Client: The target is a glyoxalase/bleomycin resistance/extradiol dioxygenase family protein from Rhodobacterales.

Target sequence: MAIYLYFDGEARAALEYYARIFQTPIEQLLTYGEMPEPPEQPSLHRRIMHGRISLPGQDIMVADSLEPGVLPDLSGFAIELEFDNLDQARRTHAALARDGEDTSGFGETFWGRGFGTCRDPFGVPWMINCD

Starting minibinder, 65 residues: LEQVDPDSDLYQKILPQVRRSNPDPDNPAPGVYRVDGEDYLVVPIPKYDEDGNRYYVLPIYLLPQ

The two are predicted to dock like this:
């Protein structure tokens, strides 16, 4: 399964951040300026056309909008990650929340050993679960 | 990154899926589409006609496996 995240100029920074958090290399990182026929506006050429990082069982892809100033709507969804190891789940939740917002705390639920939500520094919402 | 020829049958095979995923033609988004076991990146690029009206072209690229 793949998730495609849409940014207003921060896609490179977000992908680099995720590469650090999840300790995995960036698979692809292409700008609009590198296309054979790039957009006419030079100010769009450094924006990310396509970026990819592969997690176990989960691809995260990123792009920047070609319309600057329109903020992405990061409400009404969350990226859910499943963990087998409770300590790893707790650390991942803390890492994603550190410069963003811890939105629920991380702790035991009636359905599992650990669960928490957060928004990362780029406003992307996460759900971390360990049954 | 290998581009799918816009005049090819393959391009025409991918395009209907792109249209279904982008019902507002004034606000298309990039996306990845699986066709015949391969992943294709579609990238909407704004262009402007002689009167200044915006339209989009849809280059398609084969993603490496």
């Amino acid at each position: 399964m793949a998730i495609y995240l849409y940014f207003d100029g921060e896609a490179r920074a977000a992908l680099e951040y995720y590469a650090r958090i999840f300790q995995t290399p960036i698979e692809q990182l292409l700008t609009y300026g590198e296309m054979p026929e790039p957009p006419e506006q030079p100010s769009l050429h450094r924006r990310i056309m396509h970026g990819r990082i592969s997690l176990p069982g989960q691809d995260i892809m990123v792009a920047d909008s070609l319309e600057p100033g329109v903020l992405p709507d990061l409400s009404g969804f969350a990226i859910e990650l499943e963990f087998d190891n409770l300590d790893q789940a707790r650390r991942t939740h803390a890492a994603l929340a550190r410069d963003g917002e811890d939105t629920s705390g991380f702790g035991e639920t009636f359905w599992g050993r650990g669960f928490g939500t957060c928004r990362d520094p780029f406003g992307v919402p996460w759900m971390i679960n360990c049954d | 990154l290998e581009q799918v020829d816009p005049d090819s049958d393959l391009y025409q095979k991918i395009l209907p899926q792109v249209r279904r995923s982008n019902p507002d033609p004034d606000n298309p988004a990039p996306g990845v589409y699986r066709v015949d076991g391969e992943d294709y990146l579609v990238v909407p690029i704004p262009k402007y006609d002689e009167d200044g009206n915006r339209y989009y072209v849809l280059p398609i690229y084969l993603l490496p496996q």

What is the site like?

Consultant: Structures and outcomes alike are computed predictions, not laboratory measurements. The target's strands offer Tyr4, Tyr6, Leu30, Met49, His50, Met61 and Ala63, a helix adds Tyr32, and loops supply Met35, Leu66 and Glu67. The binder meets this largely hydrophobic surface mostly with nonpolar side chains, and its Arg54 forms a salt bridge with target Glu67.

Client: How does the replacement Ile45Val, in the binder's third strand, fare?

Consultant: It ranks about the same. Isoleucine rests against target Met35, while valine, one carbon smaller, meets target Leu66 instead. Trading one hydrophobic contact for another may explain the tie. The starting design remains the running best.

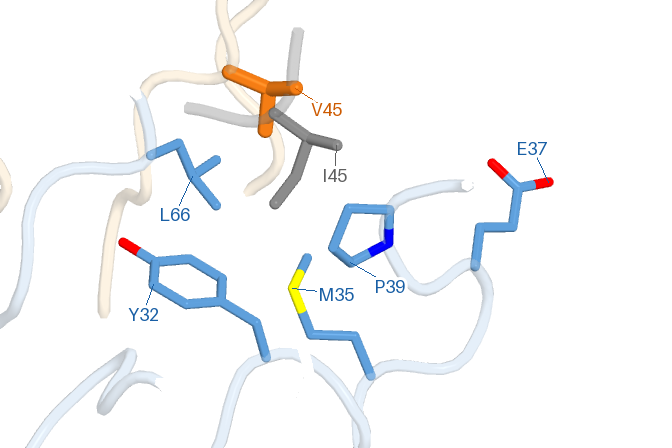
Ile45Val near target Tyr32, Met35 and Leu66, with the old side chain gray, the new one orange and target residues blue. The close-ups each come from a single predicted structure, whose polar contacts are dashed; a bond that most other predictions lack is treated as absent in the text.

Client: What about Gly31Ile in the first strand with Pro44Ile in a loop?

Consultant: The ranking is essentially unchanged, so neither is kept. Like the residues they replace, Ile31 only grazes target Tyr4 and Ile44 only grazes target Leu66. Binder Asn27 gains contacts with target Ser65 and Val70, and binder Pro64 a backbone hydrogen bond to target Gln28, without evident benefit.

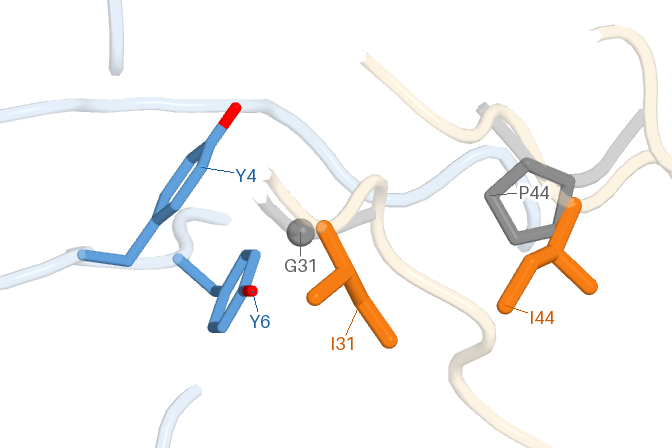
Gly31Ile and Pro44Ile, with target Tyr4 and Tyr6.

Client: And Asn27Ala in a loop, with Arg54His and Tyr56Ala in the fourth strand?

Consultant: This candidate ties with the running best and is set aside. Position 27 has no stable contact either way. The Arg54 salt bridge and Tyr56's faint touch, both with target Glu67, disappear, which suggests that the starting design depends little on them.

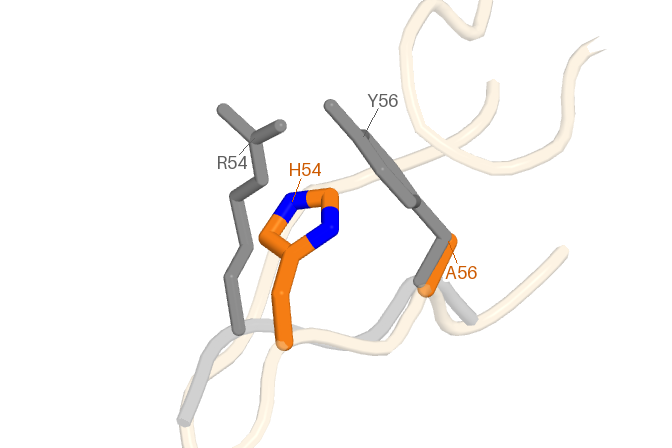
Arg54His and Tyr56Ala, with the old binder laid onto the new pose and no target residue near enough to draw.

Client: What does Gly31Asn do on its own?

Consultant: It ranks better and becomes the running best. Glycine hardly reaches target Tyr4, whereas asparagine lies against it. Next door, binder Pro30 exchanges its packing against target Tyr6 for a backbone hydrogen bond to it. Since isoleucine makes no such contact with Tyr4, the small, flat amide may fit the aromatic ring in a way that bulk alone does not.

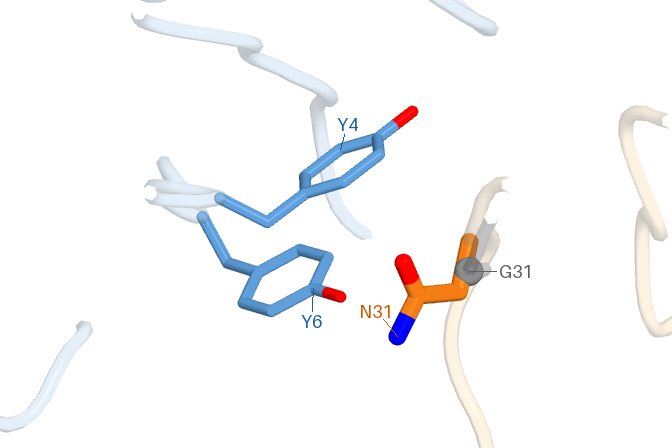
Gly31Asn beside target Tyr4 and Tyr6.

Client: Suppose Asn31Gly is combined with Glu2Gly, in the loop at the binder's start.

Consultant: That pair ranks worse, so Asn31 stays. Position 2 makes no lasting contact before or after. Position 31 again only brushes target Tyr4, and binder Ile45 loses target Met35, although binder Pro30 and Pro46 gain packing on target Tyr6 and Glu67, respectively. Given its effect alone, losing the asparagine is the likely cause.

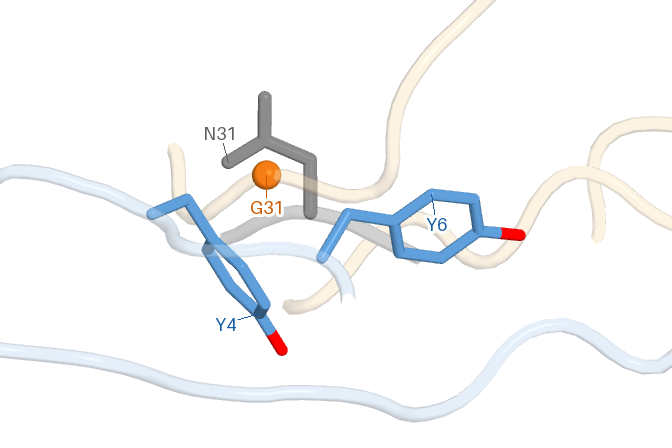
Asn31Gly beside target Tyr4 and Tyr6.

Client: How about the loop replacements Gln3Glu, Asn27His and Ala29Leu, together with Ile45Val?

Consultant: The candidate ranks better, and all four carry forward. Leu29 keeps alanine's contact with target Tyr6 and extends to Ser65 and Pro72. His27 settles on target Val70, which asparagine only skims. Position 45 again moves from target Met35 to Leu66, and position 3 loses a faint touch with target Pro36. Binder Pro46 and Tyr56 now lean on target Glu67, the tyrosine also hydrogen bonding to it. Fuller coverage of that target loop plausibly helps, but no single replacement can take the credit.

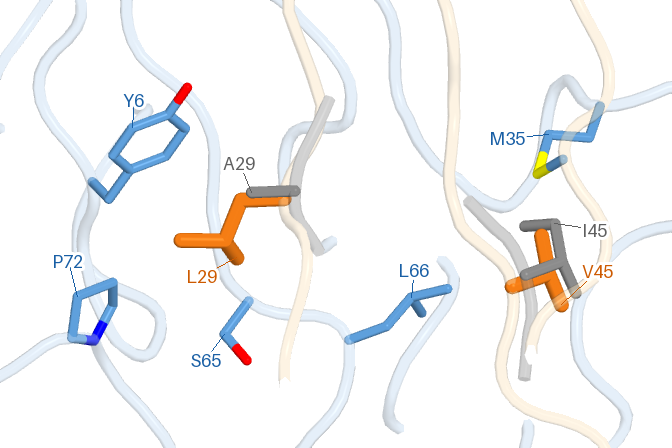
Ala29Leu and Ile45Val, with target Tyr6, Met35, Ser65, Leu66 and Pro72.

Client: What happens with Leu1Tyr and Leu29Arg, both in loops?

Consultant: They rank far worse and are dropped. In the running best, Leu1 just reaches target Leu30 and Met49, and Leu29 sits against target Tyr6, Ser65 and Pro72. The new binder cannot be placed reliably, so its contacts are unknown. A long, charged arginine may suit leucine's niche poorly, though the tyrosine could contribute.

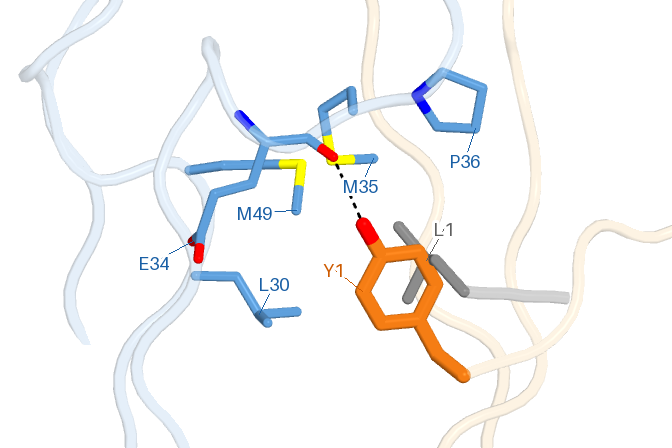
Leu1Tyr near target Leu30, Met35 and Met49.

Client: And Leu1Lys with Val45Asn and Pro46Leu in the third strand?

Consultant: Again far worse, leaving the running best in place. Binder Val45 and Pro46 normally cover target Leu66, with Pro46 also on Glu67, but this candidate has no trustworthy pose. A polar amide facing leucine, or the loss of proline's backbone restraint, could be responsible, and the lysine's share is unknown.

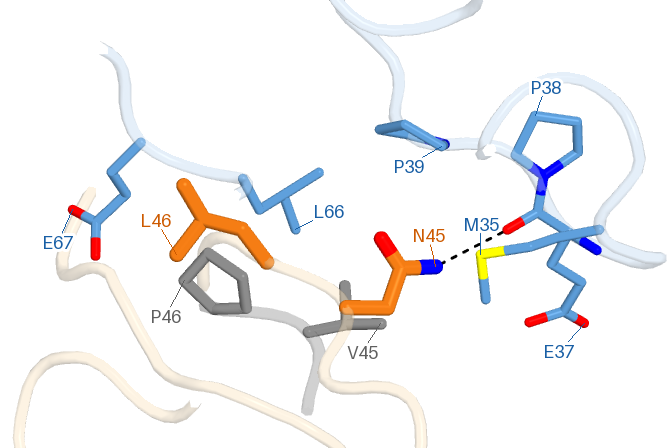
Val45Asn and Pro46Leu near target Met35, Leu66 and Glu67.

Client: What of Leu41Phe in the second strand, paired with Arg54Thr?

Consultant: This one ranks worse and is not kept. Phenylalanine contacts target Met49 and His50 just as leucine does, while threonine leaves only a slight touch in place of the salt bridge to target Glu67. Binder His27, Leu29 and Pro30 lose target Val70, Ser65 and Ala63, respectively, though Pro30 gains packing on Tyr6. Either the larger ring or the missing charge might shift that binder loop.

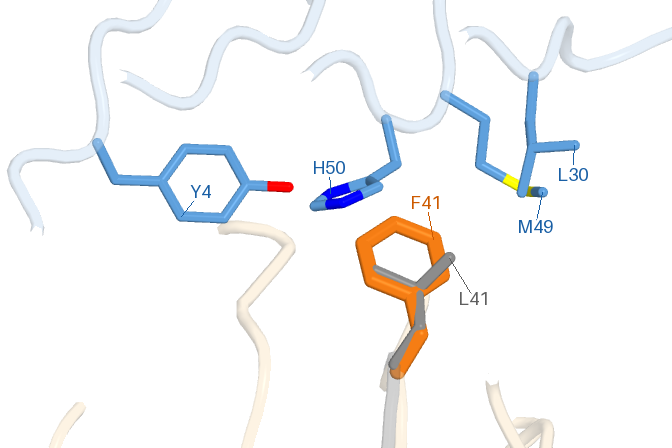
Leu41Phe with target Tyr4, Leu30, Met49 and His50.

Client: How do Pro30Ser and Leu63Lys in loops, plus Tyr61Ile in the fifth strand, compare?

Consultant: They rank far worse, and none is retained. Beforehand, binder Pro30 engages target Tyr6 and Ala63, Tyr61 lies on target Met35 and Pro36, and Leu63 meets target His50. Afterward the binder's placement is too uncertain to read. Disturbing several packing sites at once may be more than the interface tolerates.

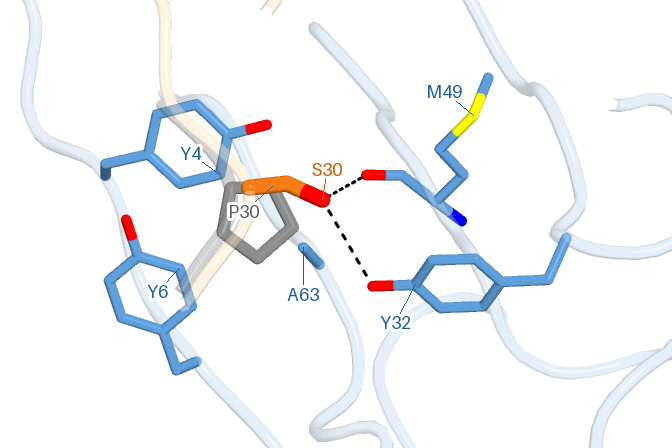
Pro30Ser near target Tyr4, Tyr6 and Ala63.

Client: What comes of the loop replacements Asp24Asn and Leu58Tyr?

Consultant: The pair ranks better and joins the running best. Neither position holds a steady target contact before or after, but binder His27 now hydrogen bonds to target Glu67 and rests against it. The benefit may be indirect, through the shape or charge of the binder's loops.

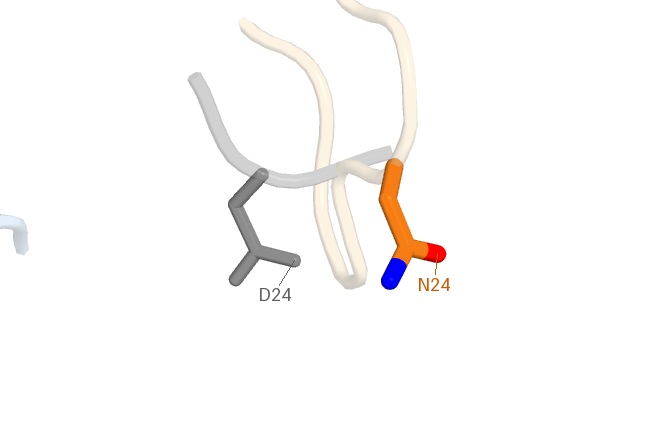
Asp24Asn, with the old binder laid onto the new pose and no target residue within drawing range.

Client: And Leu1Phe, Tyr56Ile and the loop replacement Pro59Tyr?

Consultant: They come out about level, so the running best stands. Phe1 lies against target Leu30, Met35, Pro36 and Met49, where leucine has only glancing contact. Tyr59 turns proline's faint touch on target Met35 into packing on Met35 and Glu37, with a hydrogen bond to the latter. Ile56, however, loses tyrosine's hydrogen bond and packing with target Glu67. The gains and losses may cancel.

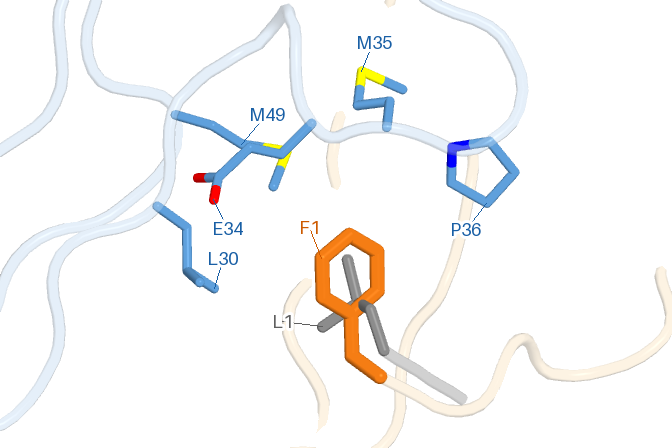
Leu1Phe with target Leu30, Met35, Pro36 and Met49.

Client: Consider Leu29Ala and Val43Ile in loops, with Val45Ala and Pro46Val.

Consultant: That candidate ranks far worse and is discarded. The original residues cover much of the site: Leu29 on target Tyr6 and Ser65, Val43 on target Tyr32, Met35 and Met49, and Val45 and Pro46 on target Leu66. No dependable pose emerges for their replacements. All remain nonpolar, so size and shape probably matter as well as hydrophobicity.

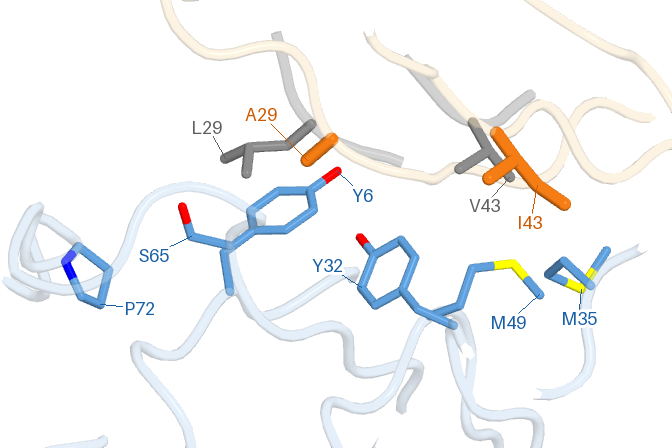
Val43Ile and Leu29Ala, with target Tyr6, Tyr32, Met35, Met49 and Ser65.

Client: What about Asp9Glu in the helix, Asp26Glu in a loop and Arg34Glu in the first strand?

Consultant: Together they rank better, and all are kept. None of these positions has a stable target contact in either form, so the contacts do not explain the result. The binder becomes more negative, but whether that matters is unclear.

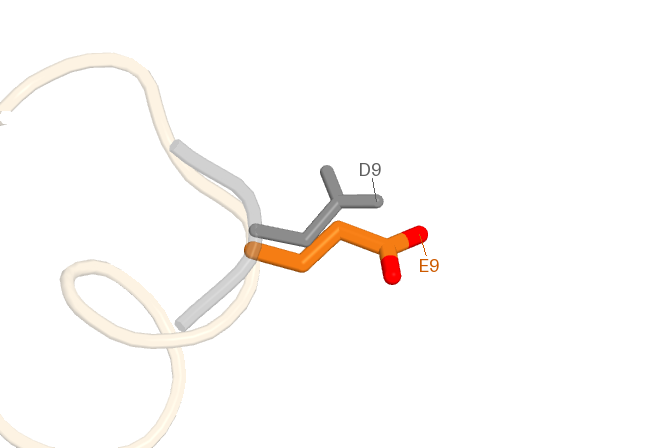
Asp9Glu, with no target residue close enough to show.

Client: How do Val18Ala in the helix and Asn22Gln in a loop fare?

Consultant: They rank better, giving a new running best. Neither position engages the target before or after, and binder Pro23 actually loses contact with target Tyr6. Alanine generally suits a helix better than valine, so an effect on the binder's own fold is possible, but the contacts offer no clear reason.

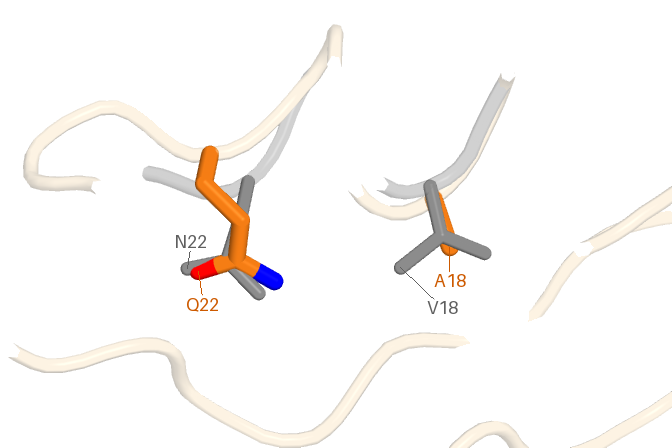
Val18Ala and Asn22Gln, with no target residue near enough to draw.

Client: And His27Asn, Asn31Arg and Leu41Ile?

Consultant: That combination ranks far worse and is not adopted. Asn27 keeps target Val70 but loses histidine's hydrogen bond and packing with Glu67. Arg31 still lies on target Tyr4, and Ile41 keeps target His50 but loses Met49. Binder Tyr56 also stops packing against Glu67. New contacts from binder Pro30, Val32 and Arg54 to target Tyr32, Tyr4 and Glu67, respectively, apparently fail to compensate. The losses may explain the drop, though the arginine cannot be cleared.

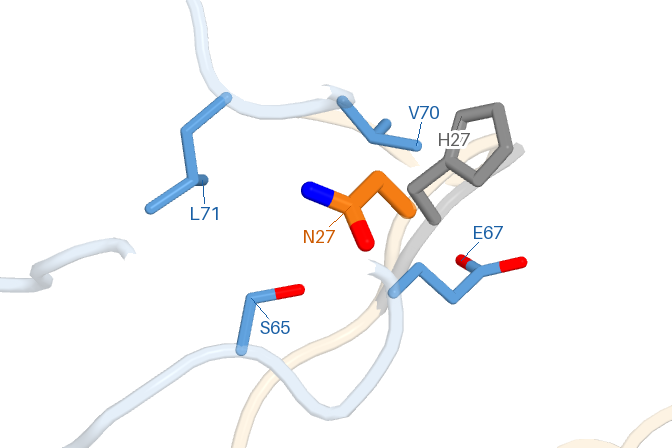
His27Asn with target Ser65, Glu67, Val70 and Leu71.

Client: Which design is best overall?

Consultant: The one carrying Gln3Glu, Asp9Glu, Val18Ala, Asn22Gln, Asp24Asn, Asp26Glu, Asn27His, Ala29Leu, Gly31Asn, Arg34Glu, Ile45Val and Leu58Tyr. It ranks far better than the start, and its interface is predicted with confidence.

Its sequence is: LEEVDPDSELYQKILPQARRSQPNPEHPLPNVYEVDGEDYLVVPVPKYDEDGNRYYVYPIYLLPQ

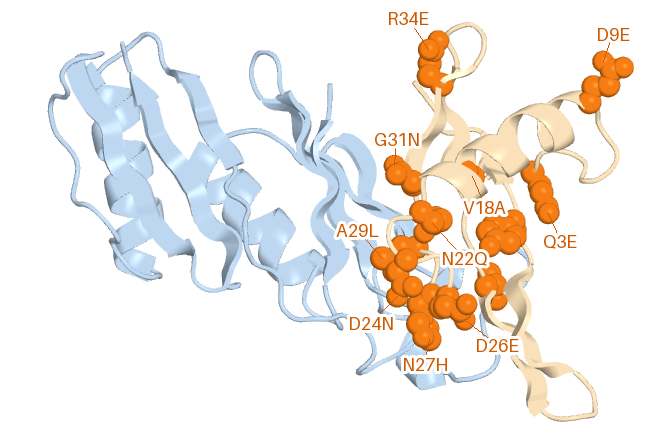
The final complex, with the target pale blue, the binder pale orange and side chains that differ from the start as orange spheres.

Client: So what does this target want from a binder?

Consultant: The predictions favor closely fitted nonpolar contacts: binder Leu41 on target Met49 and His50, Val43 among target Tyr32, Met35 and Met49, and Val45 and Pro46 over target Leu66. Binder Val32, Tyr61 and Leu63 extend this to target Met61, Met35 and His50, respectively. Target Tyr6 is met by binder Leu29 and Pro30, and target Tyr4 by the small amide of Asn31, the only replacement shown to help on its own.

Around target Glu67, they favor hydrogen bond donors and positive charge, supplied by binder His27, Tyr56 and Arg54, although the starting design tolerates losing the latter two. Positions outside the interface can also improve the ranking, while extra contacts do not guarantee it.

The predictions disfavor candidates that put charged or polar residues at the nonpolar positions, reshape Leu29 or Leu41, or replace Pro30 or Pro46. Those warnings come from combined replacements, so they argue for preserving the fit of the whole patch more than for any single residue.